# A helical minibinder for an HxlR-type helix-turn-helix protein

A phenylalanine sits on a helix of the target, a bacterial HTH HxlR-type domain-containing protein, amid a surface rich in serines and arginines. The variants of a 67-residue minibinder compared here address this site. All structures and outcomes are computed rather than measured, and real binding may differ.

Target sequence: MARKVRCPVAYSLDIVGDRWTLQIIRDLLRGHTRFSDLRNTVEGIPGSVLSERLRLLEREGILERRQYSDHPPRAEYLLTAKGHSLGVVVGALSSWGERYAEHDLSLVDNECGHGVSVVYHCETCGRAAPRSRIRIVEAT

Starting binder: NEVIEIMLGAVSDADTEAEKEEAVSFVVRNVPEEDLDETFALMFEYAKYDPEMHAIVERHQAAVAAQ

Computed backbone of the complex, before any changes:
């Protein structure tokens, strides 16, 4: 029997599918880079869970640990290009929650300050595509 | 152990005495009992050039040993 190609959603959820990882990535995107900062901004995260998730994200190449002091050893956690690419996932999740659940954060454009939303963009047509026209197809 | 070393970021990030006290207490609460000896050894290494932190770590180690 040929093995089926794994669903991209299922693969992604193995990395970011817990309750904490996308919140950690959110706060890294907001500029929090130290363990203590993340512990304080990701409300309720157990310390052992934060440590485990940071280790996993480093091993997945989503962030890099950069030591900036030797005595004591002090580190920052910086998103890689792979890690920054999850920003659109955080944005989409936030946009959905903003509409249907809670209103504690908003997406804004840093230059104009206006609220923004996540849309599908068709590179070939050069314009946004409505959600109602999007379907999933098998890759070729 | 990388998980313990990452969690020690709480200790290395602390600047004030209150922050250091909270950081050591946090680490002790969040590390399994079987890992506490290794964790204290690392915290003493992190406190090598910080007498205030060293005293805090000593106090917590003694409190755990008394349990």

The binder's first helix lays Ile6, Met7 and Ala10 against that phenylalanine, target Phe35. Its second helix reaches target Arg39, and its third meets a target loop at Pro72 and Pro73. Each step alters the current lead, the best design so far, and is judged against it.

## Step 1: Gly9Arg

In the prediction, Gly9Arg appears to impair binding severely. Gly9, in the binder's first helix, only grazes target Phe35 and Ser36, and with arginine no reliable complex emerges. The helix probably lies too close to the target here to admit a long side chain. Glycine stays.

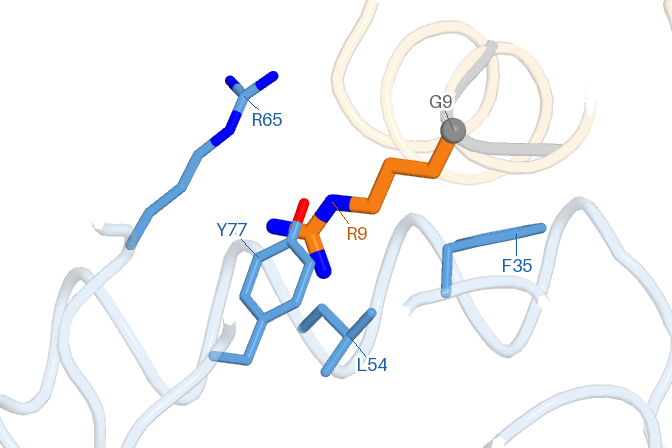
Gly9Arg overlaid on the earlier pose, with the old residue gray, the new one orange, and target Phe35, Leu54, Arg65 and Tyr77 blue. Throughout, dashed lines are the polar contacts of just the one model drawn; the discussion ignores those that don't recur across predictions.

## Step 2: Asp15Glu and Phe26Glu

The binder bearing Asp15Glu and Phe26Glu is predicted to stick about as well as the current lead. Binder position 15, in a loop, makes no lasting contact either way. In the second helix, Phe26 rests against target Phe35, Arg39 and Gly47, whereas glutamate forms a salt bridge with Arg39 and a hydrogen bond to the Gly47 backbone. Binder Met7 also reaches Gly47. Polar contacts may compensate for lost packing, but neither change is kept.

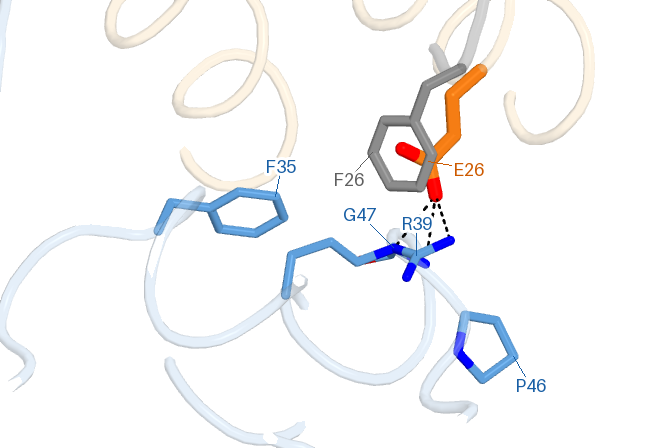
Phe26Glu beside target Phe35, Arg39, Pro46 and Gly47.

## Step 3: Glu2Ala

With Glu2Ala, computed target engagement is comparable to that of the current lead. At the start of the first helix, alanine still touches target Arg55 but gives up the salt bridge to Arg59. That ion pair seems to add little, as is common where water competes for the charges. The lead retains Glu2.

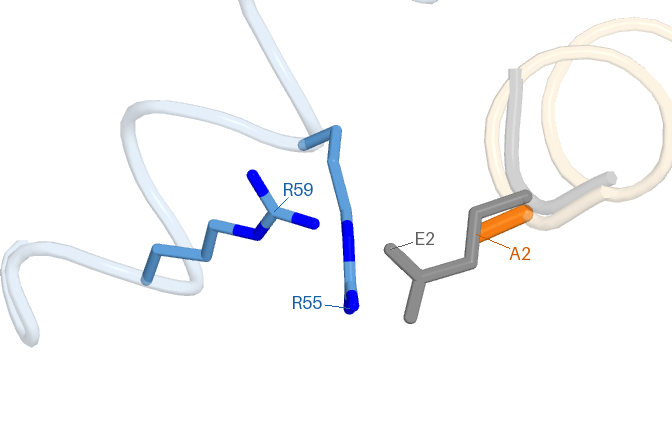
Glu2Ala with target Arg55 and Arg59.

## Step 4: Asp13Thr

Asp13Thr is expected to render the binder far less sticky. Asp13, in the first helix, lies against target Arg34 and hydrogen-bonds to the backbone and side chain of Ser36. The threonine variant cannot be placed with confidence and is dropped. A neutral, branched side chain is probably a poor substitute for a carboxylate that accepts hydrogen bonds.

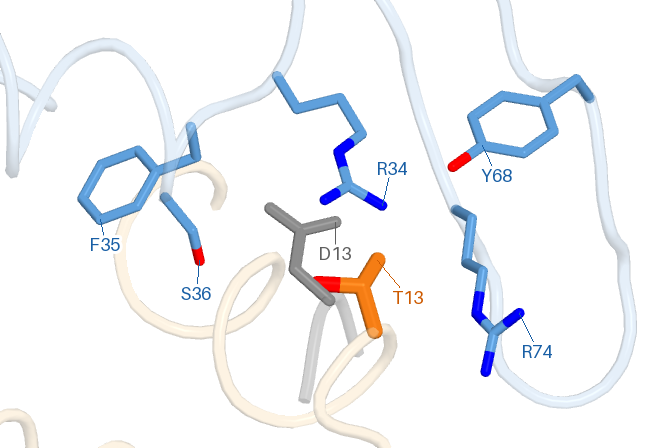
Asp13Thr on the earlier pose, near target Arg34, Phe35 and Ser36.

## Step 5: Ile6Leu and Asn30Tyr

Modeling suggests that Ile6Leu with Asn30Tyr greatly loosens binding. Binder Ile6 nestles among target Phe35, Ser51, Leu54 and Arg55, while Asn30, in the second helix, brushes target Gly47 and Ser48. The variant has no dependable binding mode. Leucine's shifted branch or tyrosine's bulk could be responsible, and both are set aside.

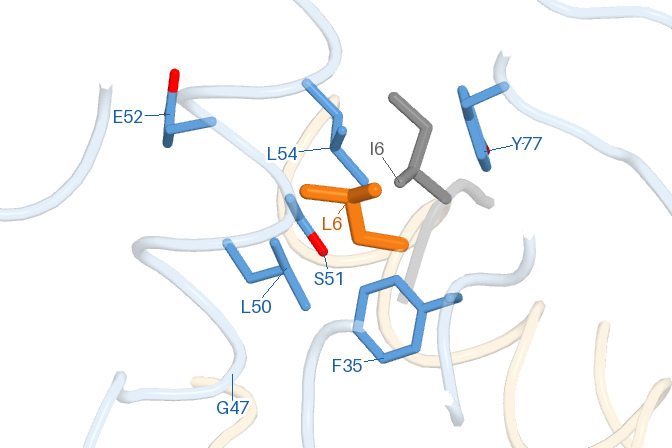
Ile6Leu on the earlier pose, among target Phe35, Ser51 and Leu54.

## Step 6: Ile6Met

Ile6Met appears to weaken predicted binding sharply. Methionine is also hydrophobic, yet isoleucine's packing between target Phe35 and Leu54 gives way to an uncertain placement. This suggests that the site selects for shape, with a compact, branched side chain fitting better than a long, flexible one. Ile6 stays.

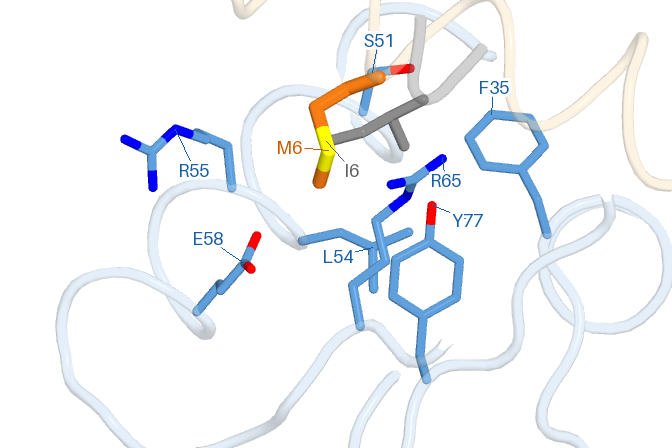
Ile6Met with target Phe35, Ser51, Leu54 and Arg55.

## Step 7: Met7Gln and Ser12Gln

A binder carrying Met7Gln and Ser12Gln is predicted to hold the target far worse than the current lead. In the first helix, Met7 contacts target Phe35 and Ser48, while Ser12 touches target Pro72, hydrogen-bonds to the Pro73 backbone and bonds through its own backbone to Arg74. The variant finds no clear position and is discarded. Added polarity beside the ring or crowding at the loop could each explain this.

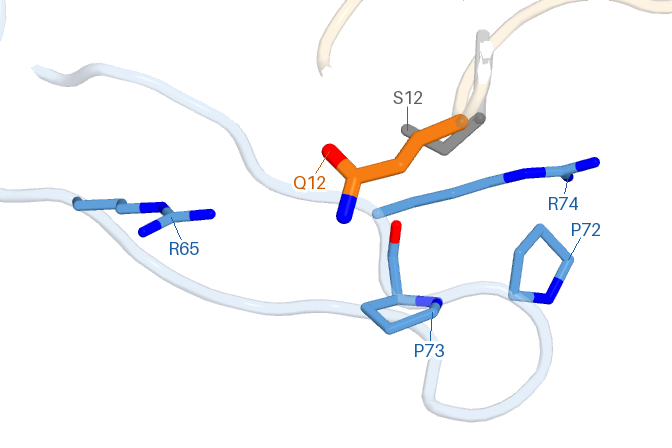
Ser12Gln on the earlier pose, beside target Pro72, Pro73 and Arg74.

## Step 8: Gly9Met

Gly9Met greatly reduces modeled engagement. Glycine's light contact with target Phe35 and Ser36 is replaced by no trustworthy arrangement, so the lead is unchanged. Because neutral methionine fares like charged arginine, size is the likelier cause.

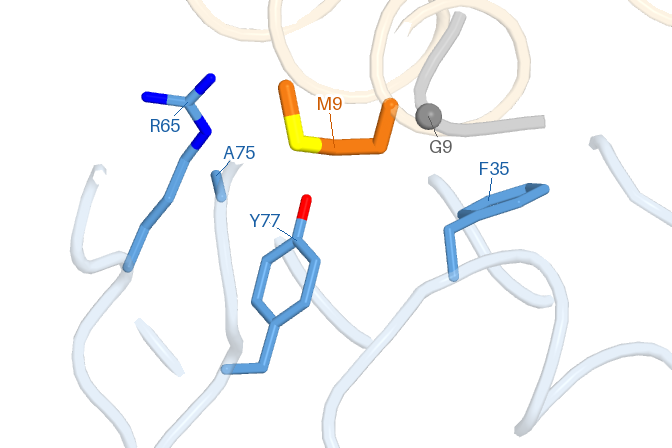
Gly9Met with target Phe35, Arg65, Ala75 and Tyr77.

## Step 9: Glu22Arg and Tyr46Gln

Together, Glu22Arg and Tyr46Gln are expected to make the binder much less sticky. Glu22, in the second helix, forms a salt bridge with target Arg39, and Tyr46, in the third, leans on target Pro72 and Pro73. The variant's placement is unresolved. Charge repulsion and the loss of aromatic packing against proline are both plausible causes, and neither change is kept.

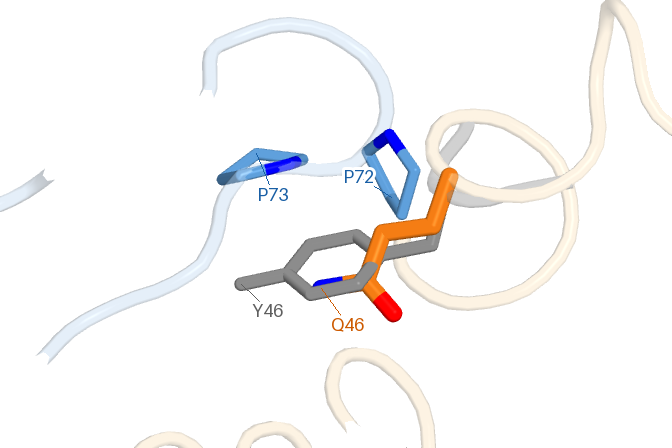
Tyr46Gln on the earlier pose, facing target Pro72 and Pro73.

## Step 10: Ile6Lys and Tyr49His

The model suggests that Ile6Lys with Tyr49His loosens binding drastically. In the lead, Ile6 sits against target Phe35 and Leu54, and the binder's loop residue Tyr49 touches target His71. No convincing complex results, and the pair is dropped. Burying a lysine near target Arg55 is probably costly, although the histidine may contribute.

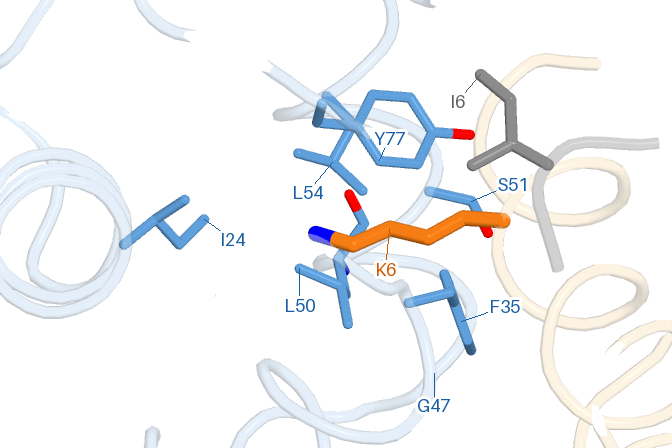
Ile6Lys on the earlier pose, among target Phe35, Leu50, Ser51 and Leu54.

## Step 11: Phe26His

Phe26His appears to impair computed binding severely. The phenyl ring's contacts with target Phe35, Arg39 and Gly47 give way to a poorly defined complex. Histidine may offer neither enough nonpolar surface nor the negative charge with which glutamate meets Arg39. The starting design remains the lead.

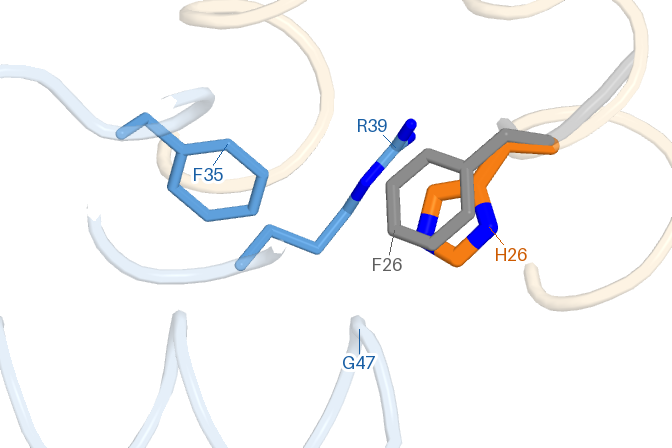
Phe26His on the earlier pose, near target Phe35, Arg39 and Gly47.

## Step 12: Phe26Met

The binder bearing Phe26Met is predicted to stick far better and becomes the current lead. Of the ring's former partners, methionine keeps only target Arg39. Elsewhere, binder Met7 gains contact with target Gly47, binder Asp13 forms a salt bridge with target Arg34, and binder Asn30 hydrogen-bonds to target Ser48. Methionine's own contacts do not explain the gain, but a flexible, nonpolar side chain may let its neighbors settle more closely.

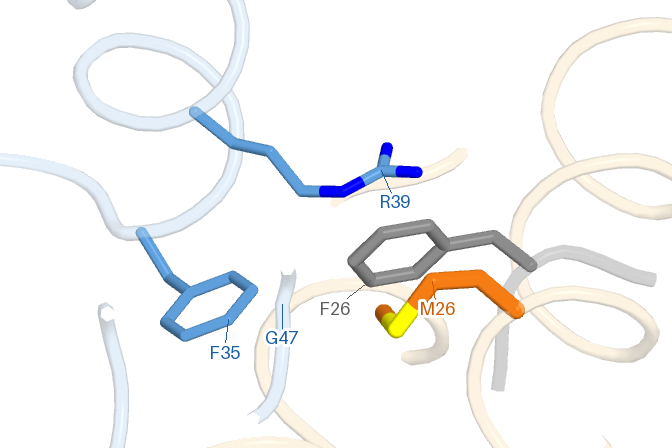
Phe26Met with target Phe35, Arg39 and Gly47.

## Step 13: Met7Thr

With Met7Thr, predicted engagement falls far below that of the current lead. Binder Met7 spans target Phe35, Gly47 and Ser48, and its backbone hydrogen-bonds to Ser51. The variant lacks a reliable pose, perhaps because threonine is too short to cover this patch and is less suited to a helix. Met7 stays.

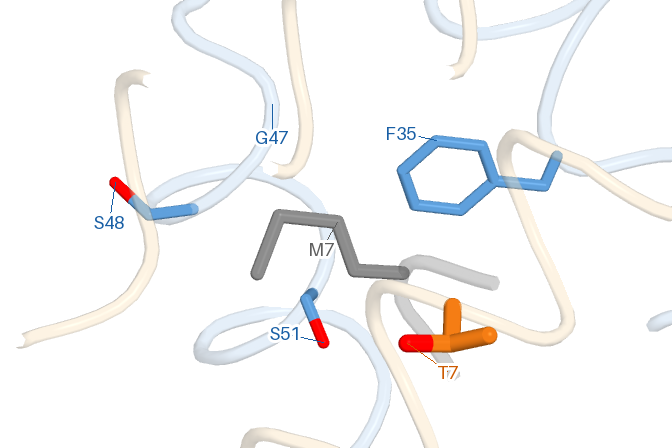
Met7Thr on the earlier pose, beside target Phe35, Gly47, Ser48 and Ser51.

## Step 14: Ile6Leu and Asn30His

Ile6Leu with Asn30His renders the modeled binder far less sticky. The pair alters both the packing against target Phe35 and Leu54 and the side chain that hydrogen-bonds to target Ser48. The complex becomes uncertain, and neither change is kept. Every variant replacing binder Ile6 has fared badly, which casts suspicion on leucine, but its effect is not isolated.

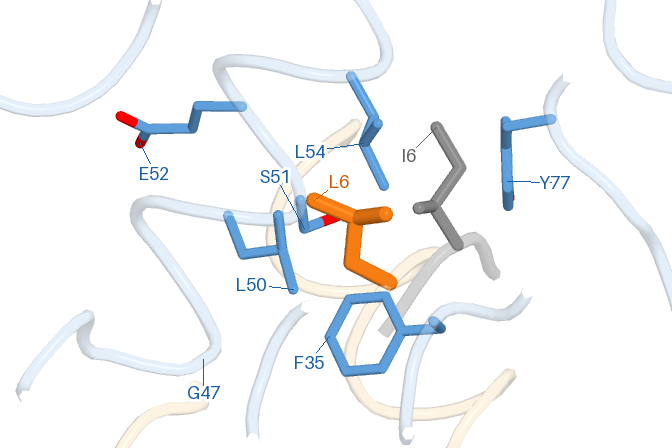
Ile6Leu on the earlier pose, near target Phe35, Leu50 and Leu54.

## Step 15: Val3Leu

The modeled complex suggests that Val3Leu tightens binding, and this variant becomes the current lead. Like valine, this first-helix leucine lies against target Glu52 and Arg55 and hydrogen-bonds through its backbone to Ser51. Binder Asn30 gains a bond to the target Ser48 backbone, while binder Met7 loses its backbone bond to Ser51. Leucine may cover the same surface more fully or stabilize the helix, though the contacts do not settle the cause.

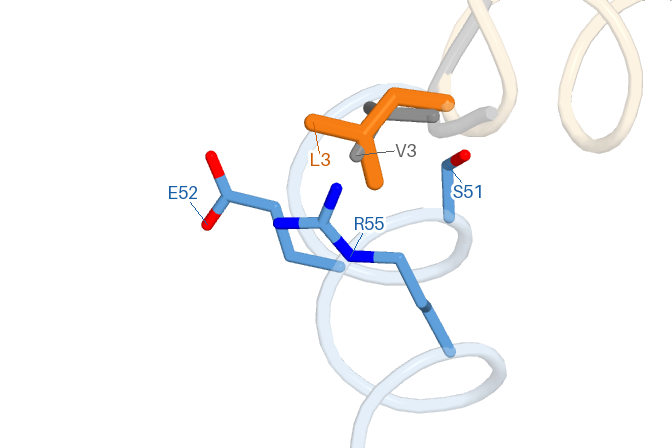
Val3Leu with target Ser51, Glu52 and Arg55.

## Step 16: Asp13Glu

Asp13Glu appears to weaken predicted binding greatly. Glutamate still hydrogen-bonds to target Ser36 and also reaches the Phe35 backbone, but no longer rests on Arg34. Binder Glu5 gains a salt bridge with target Arg65, and binder Ile6 meets target Tyr77. However, binder Leu3 loses its bond to target Ser51, and binder Met7 leaves Phe35. The extra methylene group may displace the first helix, at a cost the new contacts cannot repay. Asp13 stays.

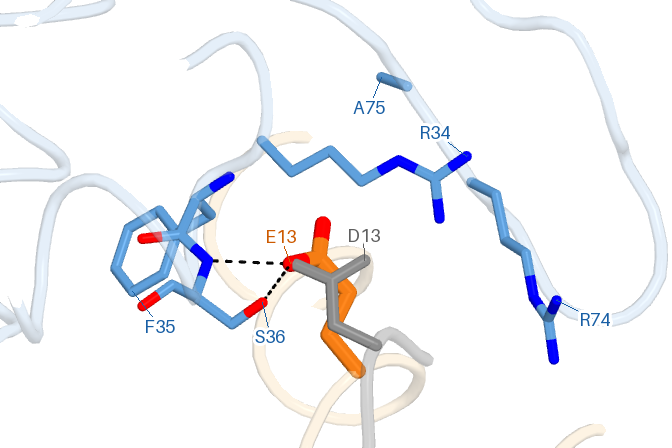
Asp13Glu beside target Arg34, Phe35 and Ser36.

## Step 17: Glu22Asp and Asn30Glu

The binder bearing Glu22Asp and Asn30Glu is expected to stick better than the current lead, and both changes are kept. Asp22 preserves the salt bridge with target Arg39. Glu30 retains hydrogen bonding to target Ser48, adds a bond to the Gly47 backbone and touches Pro46. Binder Met26 now meets Gly47 too. A longer side chain ending in a carboxylate plausibly suits these backbone amides, although neither change can be credited alone.

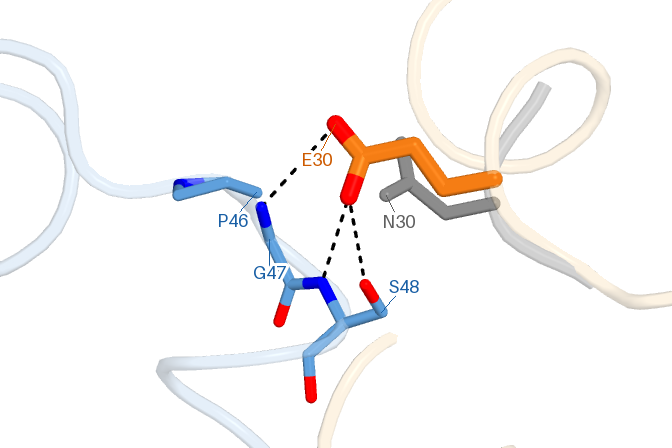
Asn30Glu with target Pro46, Gly47 and Ser48.

## The resulting design

The best design of the series combines Val3Leu, Glu22Asp, Phe26Met and Asn30Glu. Its interface is modeled with confidence, and its predicted binding is far better than that of the start.

Final binder: NELIEIMLGAVSDADTEAEKEDAVSMVVREVPEEDLDETFALMFEYAKYDPEMHAIVERHQAAVAAQ

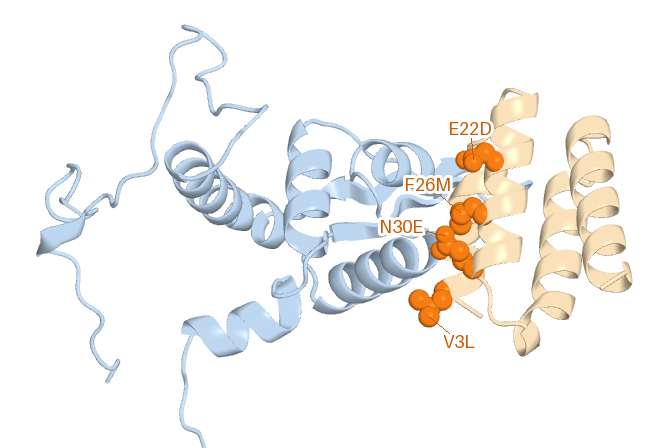
The whole final complex, with the target pale blue, the binder pale orange and side chains that differ from the start as orange spheres.

## What this target wants from a binder

The predictions favor a first helix fitted closely around target Phe35, with branched Ile6, long nonpolar Met7 and minimal bulk at Gly9. The short carboxylate of binder Asp13 suits target Ser36, and leucine is preferred to valine at binder position 3. The charge of binder Glu2 seems dispensable.

On the second helix, the predictions favor methionine at position 26, along with the pairing of Asp22, facing target Arg39, and Glu30, facing target Gly47 and Ser48. Binder Ser12 and Tyr46 cover the target's proline loop, although their separate importance is untested.

The changes to avoid, by these predictions, are large side chains at binder position 9, replacements for Ile6, threonine at 7, histidine at 26 and, less certainly, a positive charge at 22. Even Ile6Met and Asp13Glu, which preserve chemical class, are strongly disfavored, so side-chain length and shape appear to matter here as much as polarity and charge.